# Covering a groove-side patch on a hydrogenase maturation protease

## The surface being covered

The target is a hydrogenase maturation protease from Chromatiaceae, a member of a family that trims the hydrogenase large subunit as it matures. The surface covered by the binder is mixed. Two helices offer greasy leucine, isoleucine and proline side chains, but acids and an arginine sit among them. Beside the helices run two loops, one rich in phenylalanine and glutamine, the other exposing much of its backbone. The flexible start of the chain lies at the edge. A binder here has to fill hydrophobic hollows and answer charges at the same time.

Every structure and every binding effect described here is computed; nothing has been measured.

Target sequence: MMRIESAPAAAPILVFGIGNPSRGDDALGPLLIERLMREQAVGRLPGVDLLTDFQFQPEHALDLRTRRQLVVVDANLNGAAPFAVHRLAPDAGMSHSTHAMGAAELLAITLRLYGRAPDAWLLAVRGVDFELGSDLSSPARDHLDAVTDYLIECRCRLVSRRQFSIQALSA

The binder is a 74-residue helical miniprotein, and this is the first working design: MDREELIKQAIEIFEALAENRRSSGYSSRYYRPLFRLLSFDNLEELKNKSDGELRQIYELLILIYEFHVVRRAR

Computed backbone of the complex, before any changes:
């Protein structure tokens, strides 16, 4: 039996944390997902599915195809602290690395294969130390707290399965 | 490409990816998304897919192959 998805119907919002837990502050995405899973277990974040991975892969188009909104959470060395919010758009020709797939490329794949893609946002969380084997740095821990509170405060709870409204935290 | 050729090509790509996984030594977690789409136990189910579903499966398999085999070989 061929299956793409046999679980319950996909939630309208997907929060996708990207990062390598073994590379210091690159753990910000995965750690955020862990925190959000605990919040979900106590009844918060209705209408949200949570996913984490080291990097995007073409197969992730299967996770995107039915979503109304996608929120990508990724660590950023050069962005505004504690985090910055950016709108993402599909772009088949944009890649930040020859060997990696970016969110814009994945959105383009999703649009090409399924005729639609979610409205998408990047929460770029400021990291400081990305050394292999390092623990999460103290500044990154504070930034993780801030982005966690931001996502929980009103955005996911207010969506009611219809939309997820995100605004820049800093201006 | 007609339906029968599309199915044949999809199976050939899937089998090439499964062989690449086995020979590459990459962990099963790294290749887990491949088996979300197809498995050796259910390849015959392709014959029952609508033309639209089959095309989507085929095109995704091409992209998976290009990403995991072609881009990584460079």
């Amino acid at each position: 039996m061929m299956r793409i998805e046999s679980a319950p119907a996909a939630a309208p919002i997907l929060v996708f944390g990207i990062g390598n837990p073994s590379r210091g502050d690159d753990a910000l995405g995965p750690l955020l997902i862990e925190r959000l899973m605990r919040e979900q277990a106590v009844g918060r974040l209705p209408g949200v599915d949570l996913l984490t991975d080291f990097q995007f892969q073409p197969e992730h188009a299967l996770d995107l195809r039915t979503r109304r909104q996608l929120v990508v959470v990724d660590a950023n060395l050069n962005g505004a602290a504690p985090f910055a919010v950016h709108r993402l758009a599909p772009d088949a020709g944009m890649s930040h690395s020859t060997h990696a797939m970016g969110a814009a490329e994945l959105l383009a794949i999703t649009l090409r294969l399924y005729g639609r893609a979610p409205d998408a946002w990047l929460l770029a969380v400021r990291g400081v130390d990305f050394e292999l084997g390092s623990d999460l740095s103290s500044p990154a821990r504070d930034h993780l707290d801030a982005v966690t509170d931001y996502l929980i405060e009103c955005r996911c709870r207010l969506v009611s399965r219809r939309q997820f409204s995100i605004q820049a935290l800093s201006a | 490409m007609d339906r029968e050729e599309l199915i044949k090509q999809a199976i050939e790509i899937f089998e090439a990816l499964a062989e690449n996984r086995r020979s590459s030594g990459y962990s099963s977690r790294y290749y887990r998304p491949l088996f979300r789409l197809l498995s050796f136990d259910n390849l015959e189910e392709l014959k029952n897919k609508s033309d639209g579903e089959l095309r989507q499966i085929y095109e995704l398999l091409i992209l998976i192959y290009e990403f995991h085999v072609v881009r990584r070989a460079r």

Its helix 4 does most of the work. L60 and L63 sit on the target's helices around L62, I109 and L113, F67 covers Q57, P58 and M101, and R71 reaches the loop at H99 and A100 as well as E105. Helix 2 adds P33, against the target's E59, and R36, paired with the target's D63. Both chains have an E59, so each mention says whose it is.

## The middle and end of helix 4

The first design carries one edit, L60K, in the middle of binder helix 4. Predicted affinity falls sharply, and the working design stays as it was. L60 packs against the target's P58, L62 and L113. With lysine there, the model gives no dependable placement, so no new contacts can be read. A likely reason is that a charged side chain is a poor match for a greasy pocket.

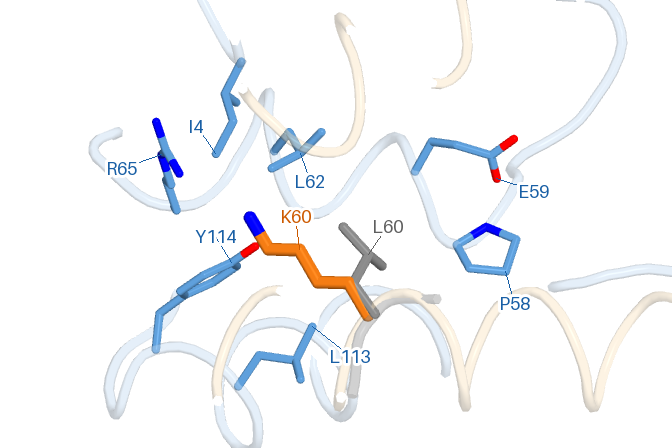
L60K, with the original side chain in gray, the new one in orange and target residues including P58, L62 and L113 in blue, the variant laid onto the earlier pose. The close-ups each come from a single predicted structure, whose polar contacts are dashed; the text goes by what most predictions agree on, which may be fewer bonds.

Next comes R71V, near the end of the same helix. This edit is expected to reduce affinity greatly, and it is not kept. R71 forms a salt bridge with the target's E105, its side chain hydrogen-bonds to the backbone of A100, and its own backbone bonds to H99. Valine has neither charge nor hydrogen-bonding groups in its side chain, which probably explains much of the loss, though its pose is too uncertain to inspect.

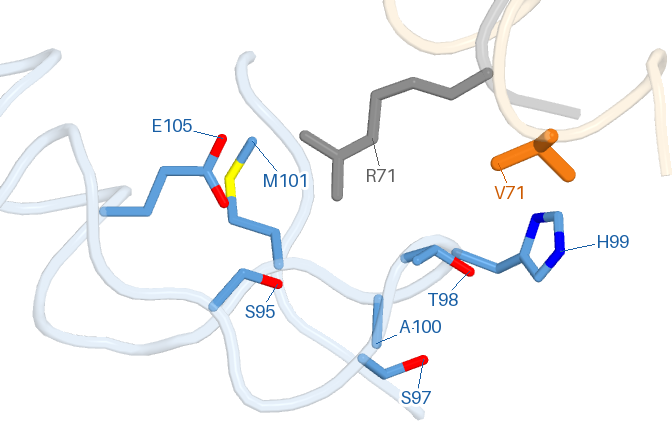
R71V, laid onto the earlier pose, with target residues including H99, A100 and E105.

The third design has E59R, on binder helix 4. Predicted affinity falls clearly, so the edit is dropped. The binder's E59 only grazes the target's L113, while arginine packs against it more fully. The extra contact does not help. One possible reason is charge, since the target's R112 is right beside L113 and is positive too.

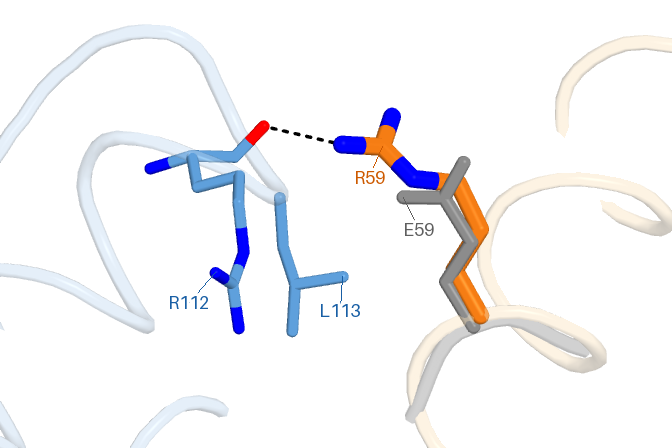
E59R on the binder, with target residues R112 and L113.

## F67, the leucines and the helix 2 arginines

Three edits now arrive together: D41F on helix 3, and I57M and F67S on helix 4. The combination is expected to reduce affinity clearly, and the working design is unchanged. D41 and I57 have no steady contact with the target, whereas F67 covers Q57, P58 and M101. Serine is too small and polar to replace that cover, a plausible cause, but the edits were not separated and the new pose is unreliable.

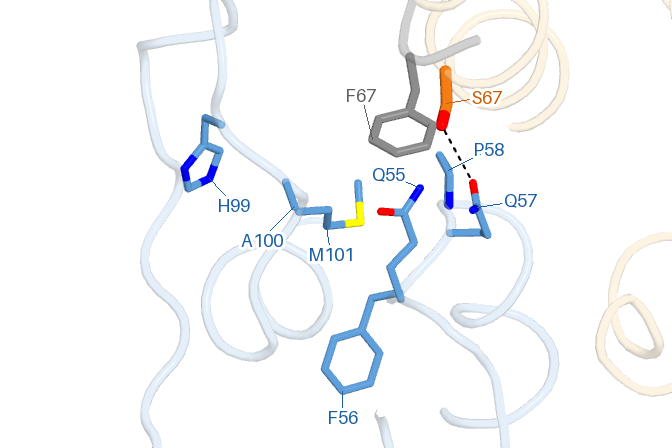
F67S, with target residues including Q57, P58 and M101.

The following design combines R36V on helix 2 with R55H, L60F and L63F on helix 4. Predicted affinity drops by a large margin, and none of the four is carried forward. R36 had its salt bridge with the target's D63, L60 its packing on P58, L62 and L113, and L63 its packing on I109, R112 and L113; R55 had no steady contact. Valine cannot pair with an acid, and two phenylalanines may be too bulky for the leucine sites. The model settles on no clear arrangement, so the blame cannot be divided.

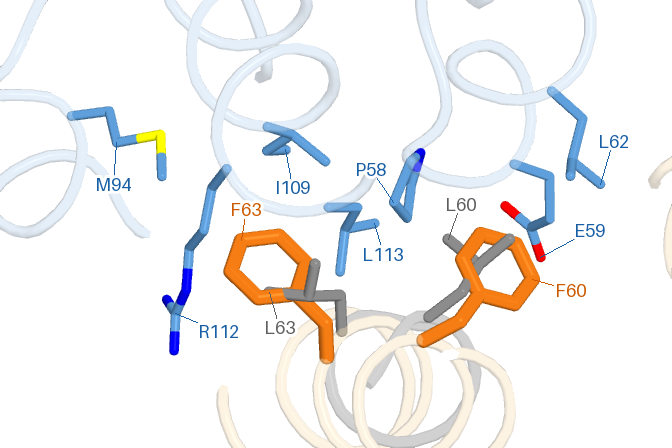
L60F and L63F, with target residues including P58, L62, I109 and L113.

Another group follows: R29K and R36H on helix 2, with N42W and E45M on helix 3. Predicted affinity is essentially unchanged, and the working design stays in place. The binder shifts slightly. K29 lightly touches the target's D53, H36 loses the salt bridge with D63, and neither W42 nor M45 finds a steady partner. Y30 takes over from P33 in packing against the target's E59. That exchange may offset the lost charge pair, but the group hides what each edit does.

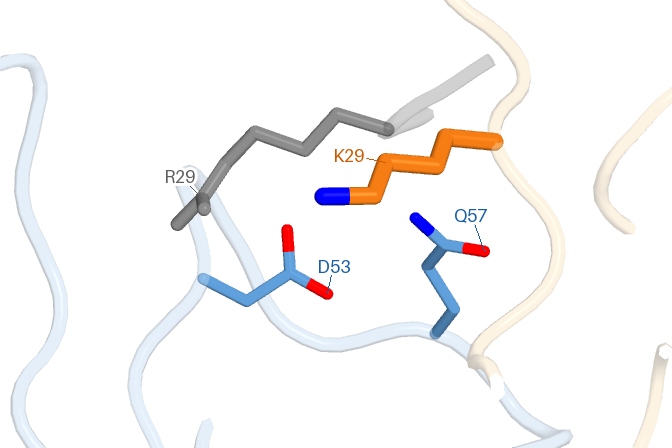
R29K, with the old binder laid onto the new pose and target residues D53 and Q57.

## The loop before helix 4

K49F is a single edit in the loop leading into helix 4. It is expected to enhance affinity clearly, and the design carrying it becomes the working design. K49 has no steady contact, while F49 packs against the target's R3, near the start of that chain. The binder also resettles: Y26 and Y30 now pack on the target's E59 and R29 pairs with D63, while P33 lets go of E59. Replacing a lysine near a positive residue with an aromatic ring probably helps, as may the new contacts on helix 2.

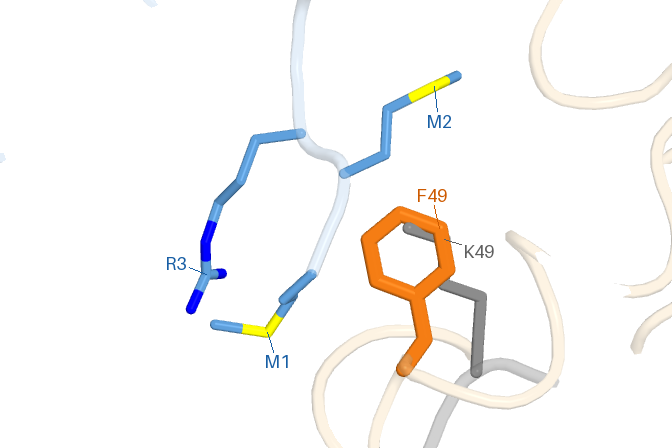
K49F, with target residues M1, M2 and R3.

## Along helix 4, from Q56 to R72

On this new base, the next design makes N42Q and E45D on helix 3, and E59S and R72N on helix 4. Predicted affinity falls steeply, and all four are set aside. Q42 and D45 make no steady contact, though E45 had sat close to the target's E5, a like charge. S59 still only grazes L113, and N72 keeps a light touch on H99 but loses the one on Q55. Elsewhere, R36 takes over D63 from R29, P33 returns to the target's E59 in place of Y26 and Y30, and L37 reaches L62. These exchanges look roughly even, so the contacts do not explain so large a drop.

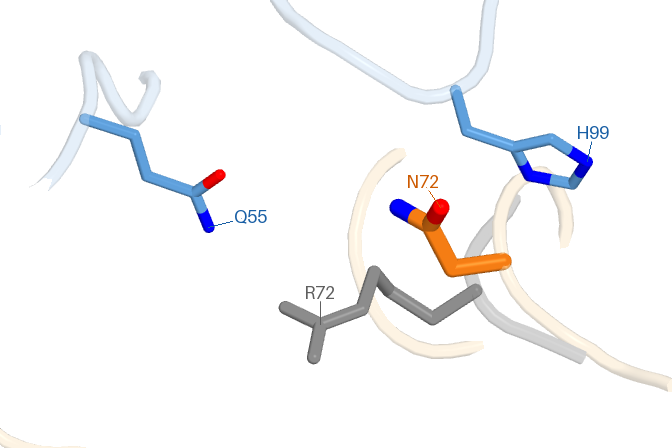
R72N, with target residues Q55 and H99.

Q56W stands alone on the face of helix 4 near the target's Y114. This edit is expected to reduce affinity greatly, and Q56 is retained. The glutamine side chain hydrogen-bonds to the backbone of L113 and packs on Y114. Tryptophan packs on L62, L113 and Y114 but gives up that hydrogen bond. The binder shifts as well, losing the R29 pairing with D63 and gaining one between its own E59 and the target's R112. The lost polar contact is a likely part of the cost, which the wider packing does not repay.

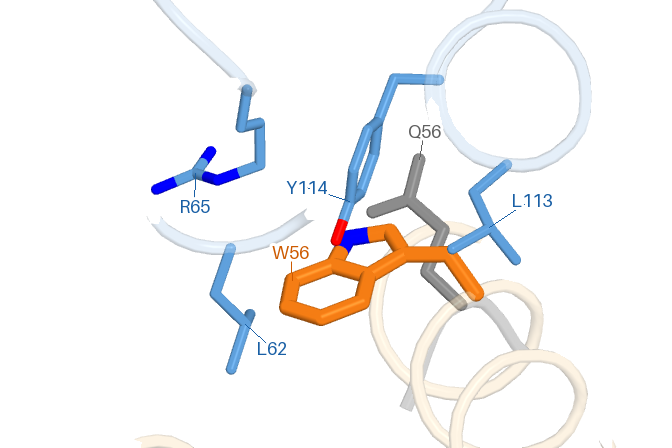
Q56W, with target residues L62, R65, L113 and Y114.

R71E returns to the arginine site, this time reversing its charge. Predicted affinity again falls by a large margin, and the edit is rejected. The arginine's salt bridge with E105 and its hydrogen bonds around H99 and A100 disappear, and glutamate packs on H96 and S97 instead. Helix 2 also loses its Y26 and R29 contacts. Since E105 is itself negative, a second acid nearby is probably unwelcome.

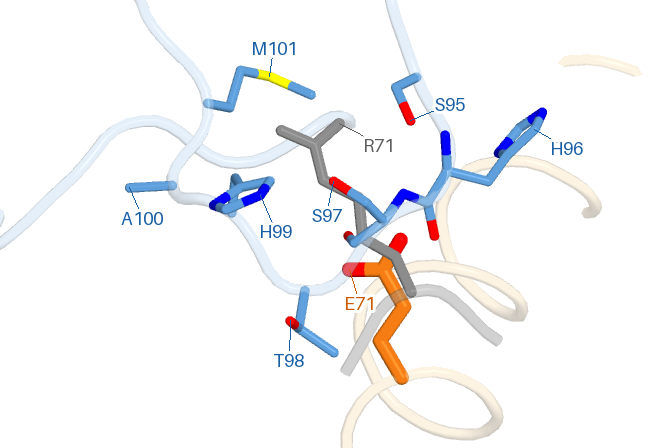
R71E, with target residues including H96, S97, H99 and A100.

Now F67M tests the aromatic position by itself. A large loss of affinity is predicted, and F67 stays. Phenylalanine covers Q57, P58 and M101; the methionine version has no dependable pose. Methionine is also hydrophobic, so the result hints that this site wants an aromatic ring and not just any greasy side chain.

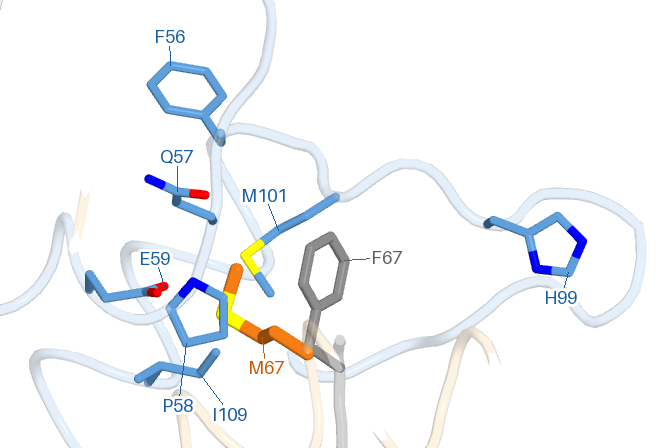
F67M, laid onto the earlier pose, with target residues including Q57, P58 and M101.

Four helix 4 edits are then combined: E59I, L63F, I64V and H68Q. Together they are expected to reduce affinity severely, and the working design does not change. Before the edits, L63 packs on I109 and L113, I64 packs on the target's E59, and H68 packs on Q57 and hydrogen-bonds to the target's E59. The binder's own E59 only brushes L113. No new contacts can be trusted, so the contacts cannot show which edit does the harm.

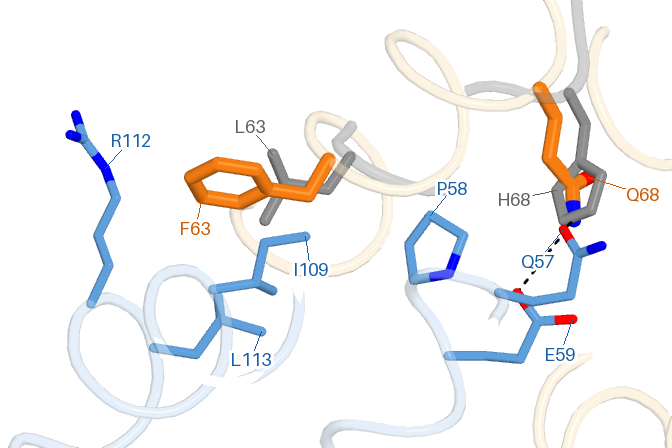
L63F and H68Q, with target residues including Q57, E59, I109 and L113.

A further set has E45I on helix 3 with E59Y, H68S and R72E on helix 4. Predicted affinity falls heavily, and the set is discarded. H68 again stands to lose the most, namely its contacts with Q57 and the target's E59, because serine is much smaller. E45 sits near the target's E5, while R72 and the binder's E59 make only light contacts. With the new pose unclear, this remains a suspicion about H68 and not a finding.

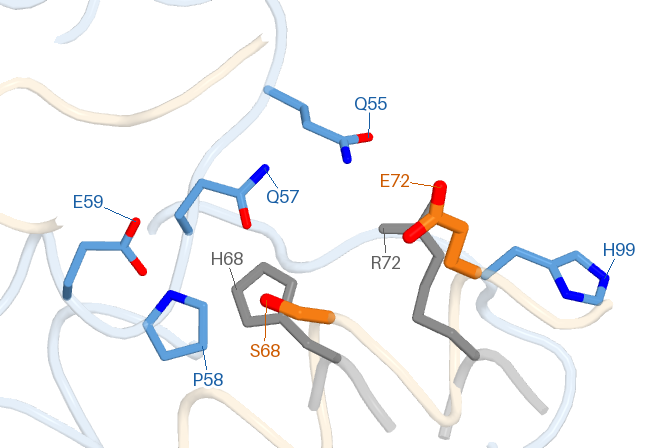
H68S and R72E, with target residues including Q55, Q57, E59 and H99.

## Helix 2 against the acidic helix

The next design joins L37H on helix 2, D41E on helix 3, and I64V and R72A on helix 4. Predicted affinity rises clearly, and all four edits enter the working design. L37 had packed on M2; H37 packs on L62 and hydrogen-bonds to D63. V64 packs on P58 and the target's E59, E41 touches nothing steadily, and A72 gives up a light contact with Q55 and H99. The binder moves too: Y30 and L34 make backbone hydrogen bonds to Q57 and the target's E59, while R29 loses D63. A polar histidine beside an acid is a sensible match, but the gain belongs to the group.

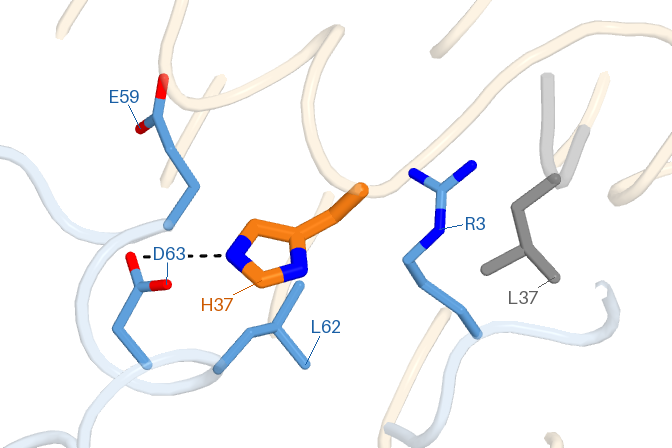
L37H, with the old binder laid onto the new pose and target residues R3, E59, L62 and D63.

P33S on helix 2 comes next, with N42D on helix 3 and L54V on helix 4. The trio is expected to enhance affinity clearly, and it is carried forward. P33 had packed on Q57, H60 and the target's E59, while S33 only lightly touches these and the two nearby acids, D53 and D63. D42 trades packing on I4 for a light touch on R3, and V54, like L54, has no steady contact. H68 now packs on the target's E59, but L34 loses its backbone bond there, R36 its salt bridge with D53, and F49 its packing on I4. On balance these contacts do not explain the gain.

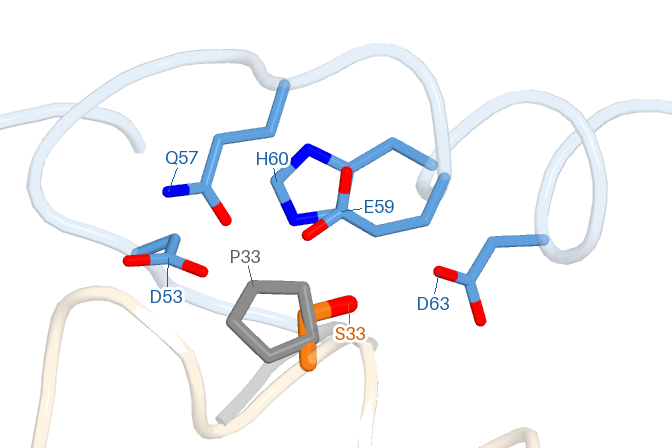
P33S, with target residues D53, Q57, E59, H60 and D63.

## Helix 4 and helix 2 around the target's E59

V64G and F67A on helix 4 are now paired with R74K at the tail. Predicted affinity falls sharply, and the working design holds. V64 packs on the target's E59, F67 on Q57, P58 and M101, and R74 only skims H99. Glycine and alanine leave little side chain to fill those spaces, a likely reason, although the altered complex has no reliable pose and the edits are not separated.

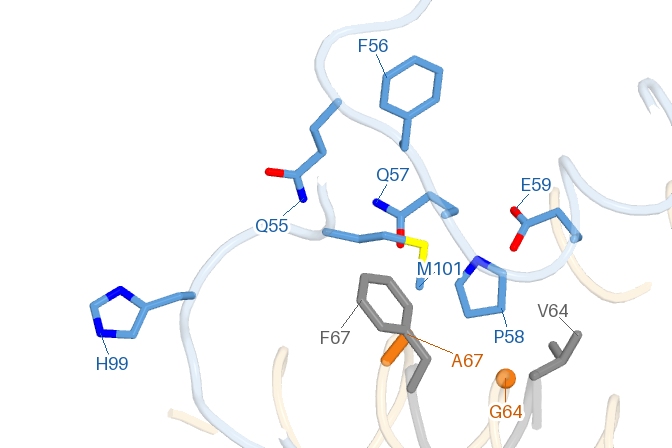
F67A and V64G, with target residues including Q57, P58, E59 and M101.

Then come A10S on helix 1, R29T on helix 2 and F40P on helix 3. This combination is expected to reduce affinity clearly, so it goes no further. Residues 10 and 40 make no steady contact before or after. R29 packs on F54, but the shorter threonine only brushes D53 and Q57. R71 also loses its bond to the backbone of T98, and E53 its packing on M2, while S33 now packs on the target's E59. The smaller side chain at 29 may contribute, with the other two edits still in question.

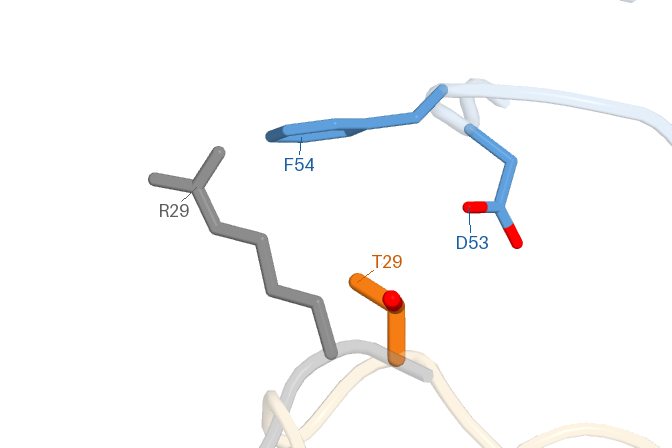
R29T, with target residues D53 and F54.

The last design brings together L38F in the loop after helix 2, V64H and F67K on helix 4, and R74L at the tail. Predicted affinity falls by a large margin, and the working design stands. There are new contacts: F38 packs on M2 and L62, H64 hydrogen-bonds to the target's E59, and K67 hydrogen-bonds to Q57 and the backbone of F56. But F67's packing on P58 and M101 is gone, and L63 no longer packs on L113. New polar contacts probably do not make up for that lost hydrophobic cover.

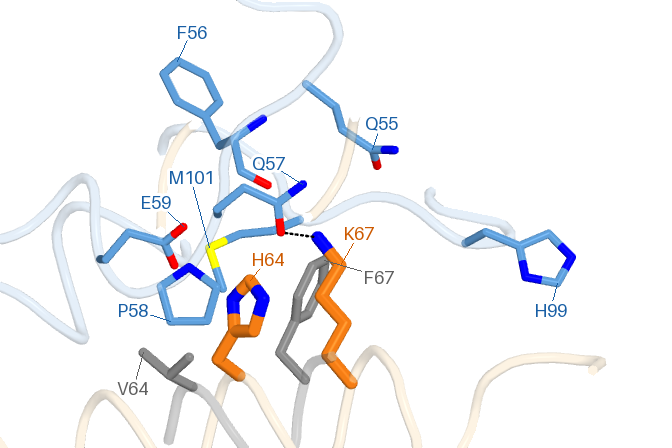
F67K and V64H, with target residues including F56, Q57, P58, E59 and M101.

## The finished interface

The best design overall is the one reached with P33S, N42D and L54V, built on K49F and the L37H group: MDREELIKQAIEIFEALAENRRSSGYSSRYYRSLFRHLSFEDLEELKNFSDGEVRQIYELLILVYEFHVVRAAR

It is predicted to bind far more strongly than the starting design. Helix 4 keeps its original core of Q56, L60, L63, F67, H68 and R71, with V64 against the target's E59. Helix 2 places R36 and H37 at D63, R29 on F54 and L34 on the target's E59, and Y30 makes a backbone hydrogen bond to Q57. F49 packs on M2.

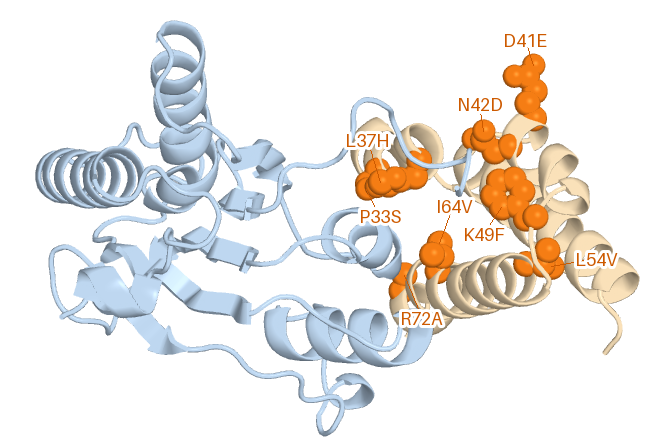
The whole final complex, with the target in pale blue, the binder in pale orange and the side chains that differ from the start as orange spheres.

## What this target wants from a binder

The predictions favor keeping the helix 4 core. The clearest evidence comes from edits made alone. Position 60 wants a hydrophobic side chain, and lysine is costly there. Position 56 favors glutamine, which pairs with the backbone of L113, over a large tryptophan. Position 67 favors phenylalanine: methionine fails by itself, and serine, alanine and lysine all appear in groups that lose. Position 71 favors arginine, which can answer E105 and the nearby loop backbone; valine and glutamate are both predicted to be poor.

Other helix 4 lessons are less certain. Leucine looks safer than phenylalanine at 63, and histidine safer than glutamine or serine at 68, but those alternatives were only tried in company. Valine is acceptable at 64, having appeared in a group that gained as well as one that lost. At the binder's position 59, arginine is disfavored, and no replacement tried there helped.

Away from that core, an aromatic ring at 49 is the best-supported improvement, reaching the start of the target chain. On helix 2, the predictions are compatible with histidine at 37 and serine at 33, though both gains were shared. Basic or polar side chains facing D63 make chemical sense, yet losing the R36 salt bridge within one group left predicted affinity unchanged, so that contact may be replaceable.

What to avoid is placing charge in the leucine pockets, shrinking F67, or putting an acid near E105. More contact is not enough in itself: several edits gained packing or hydrogen bonds and were still predicted to bind less well.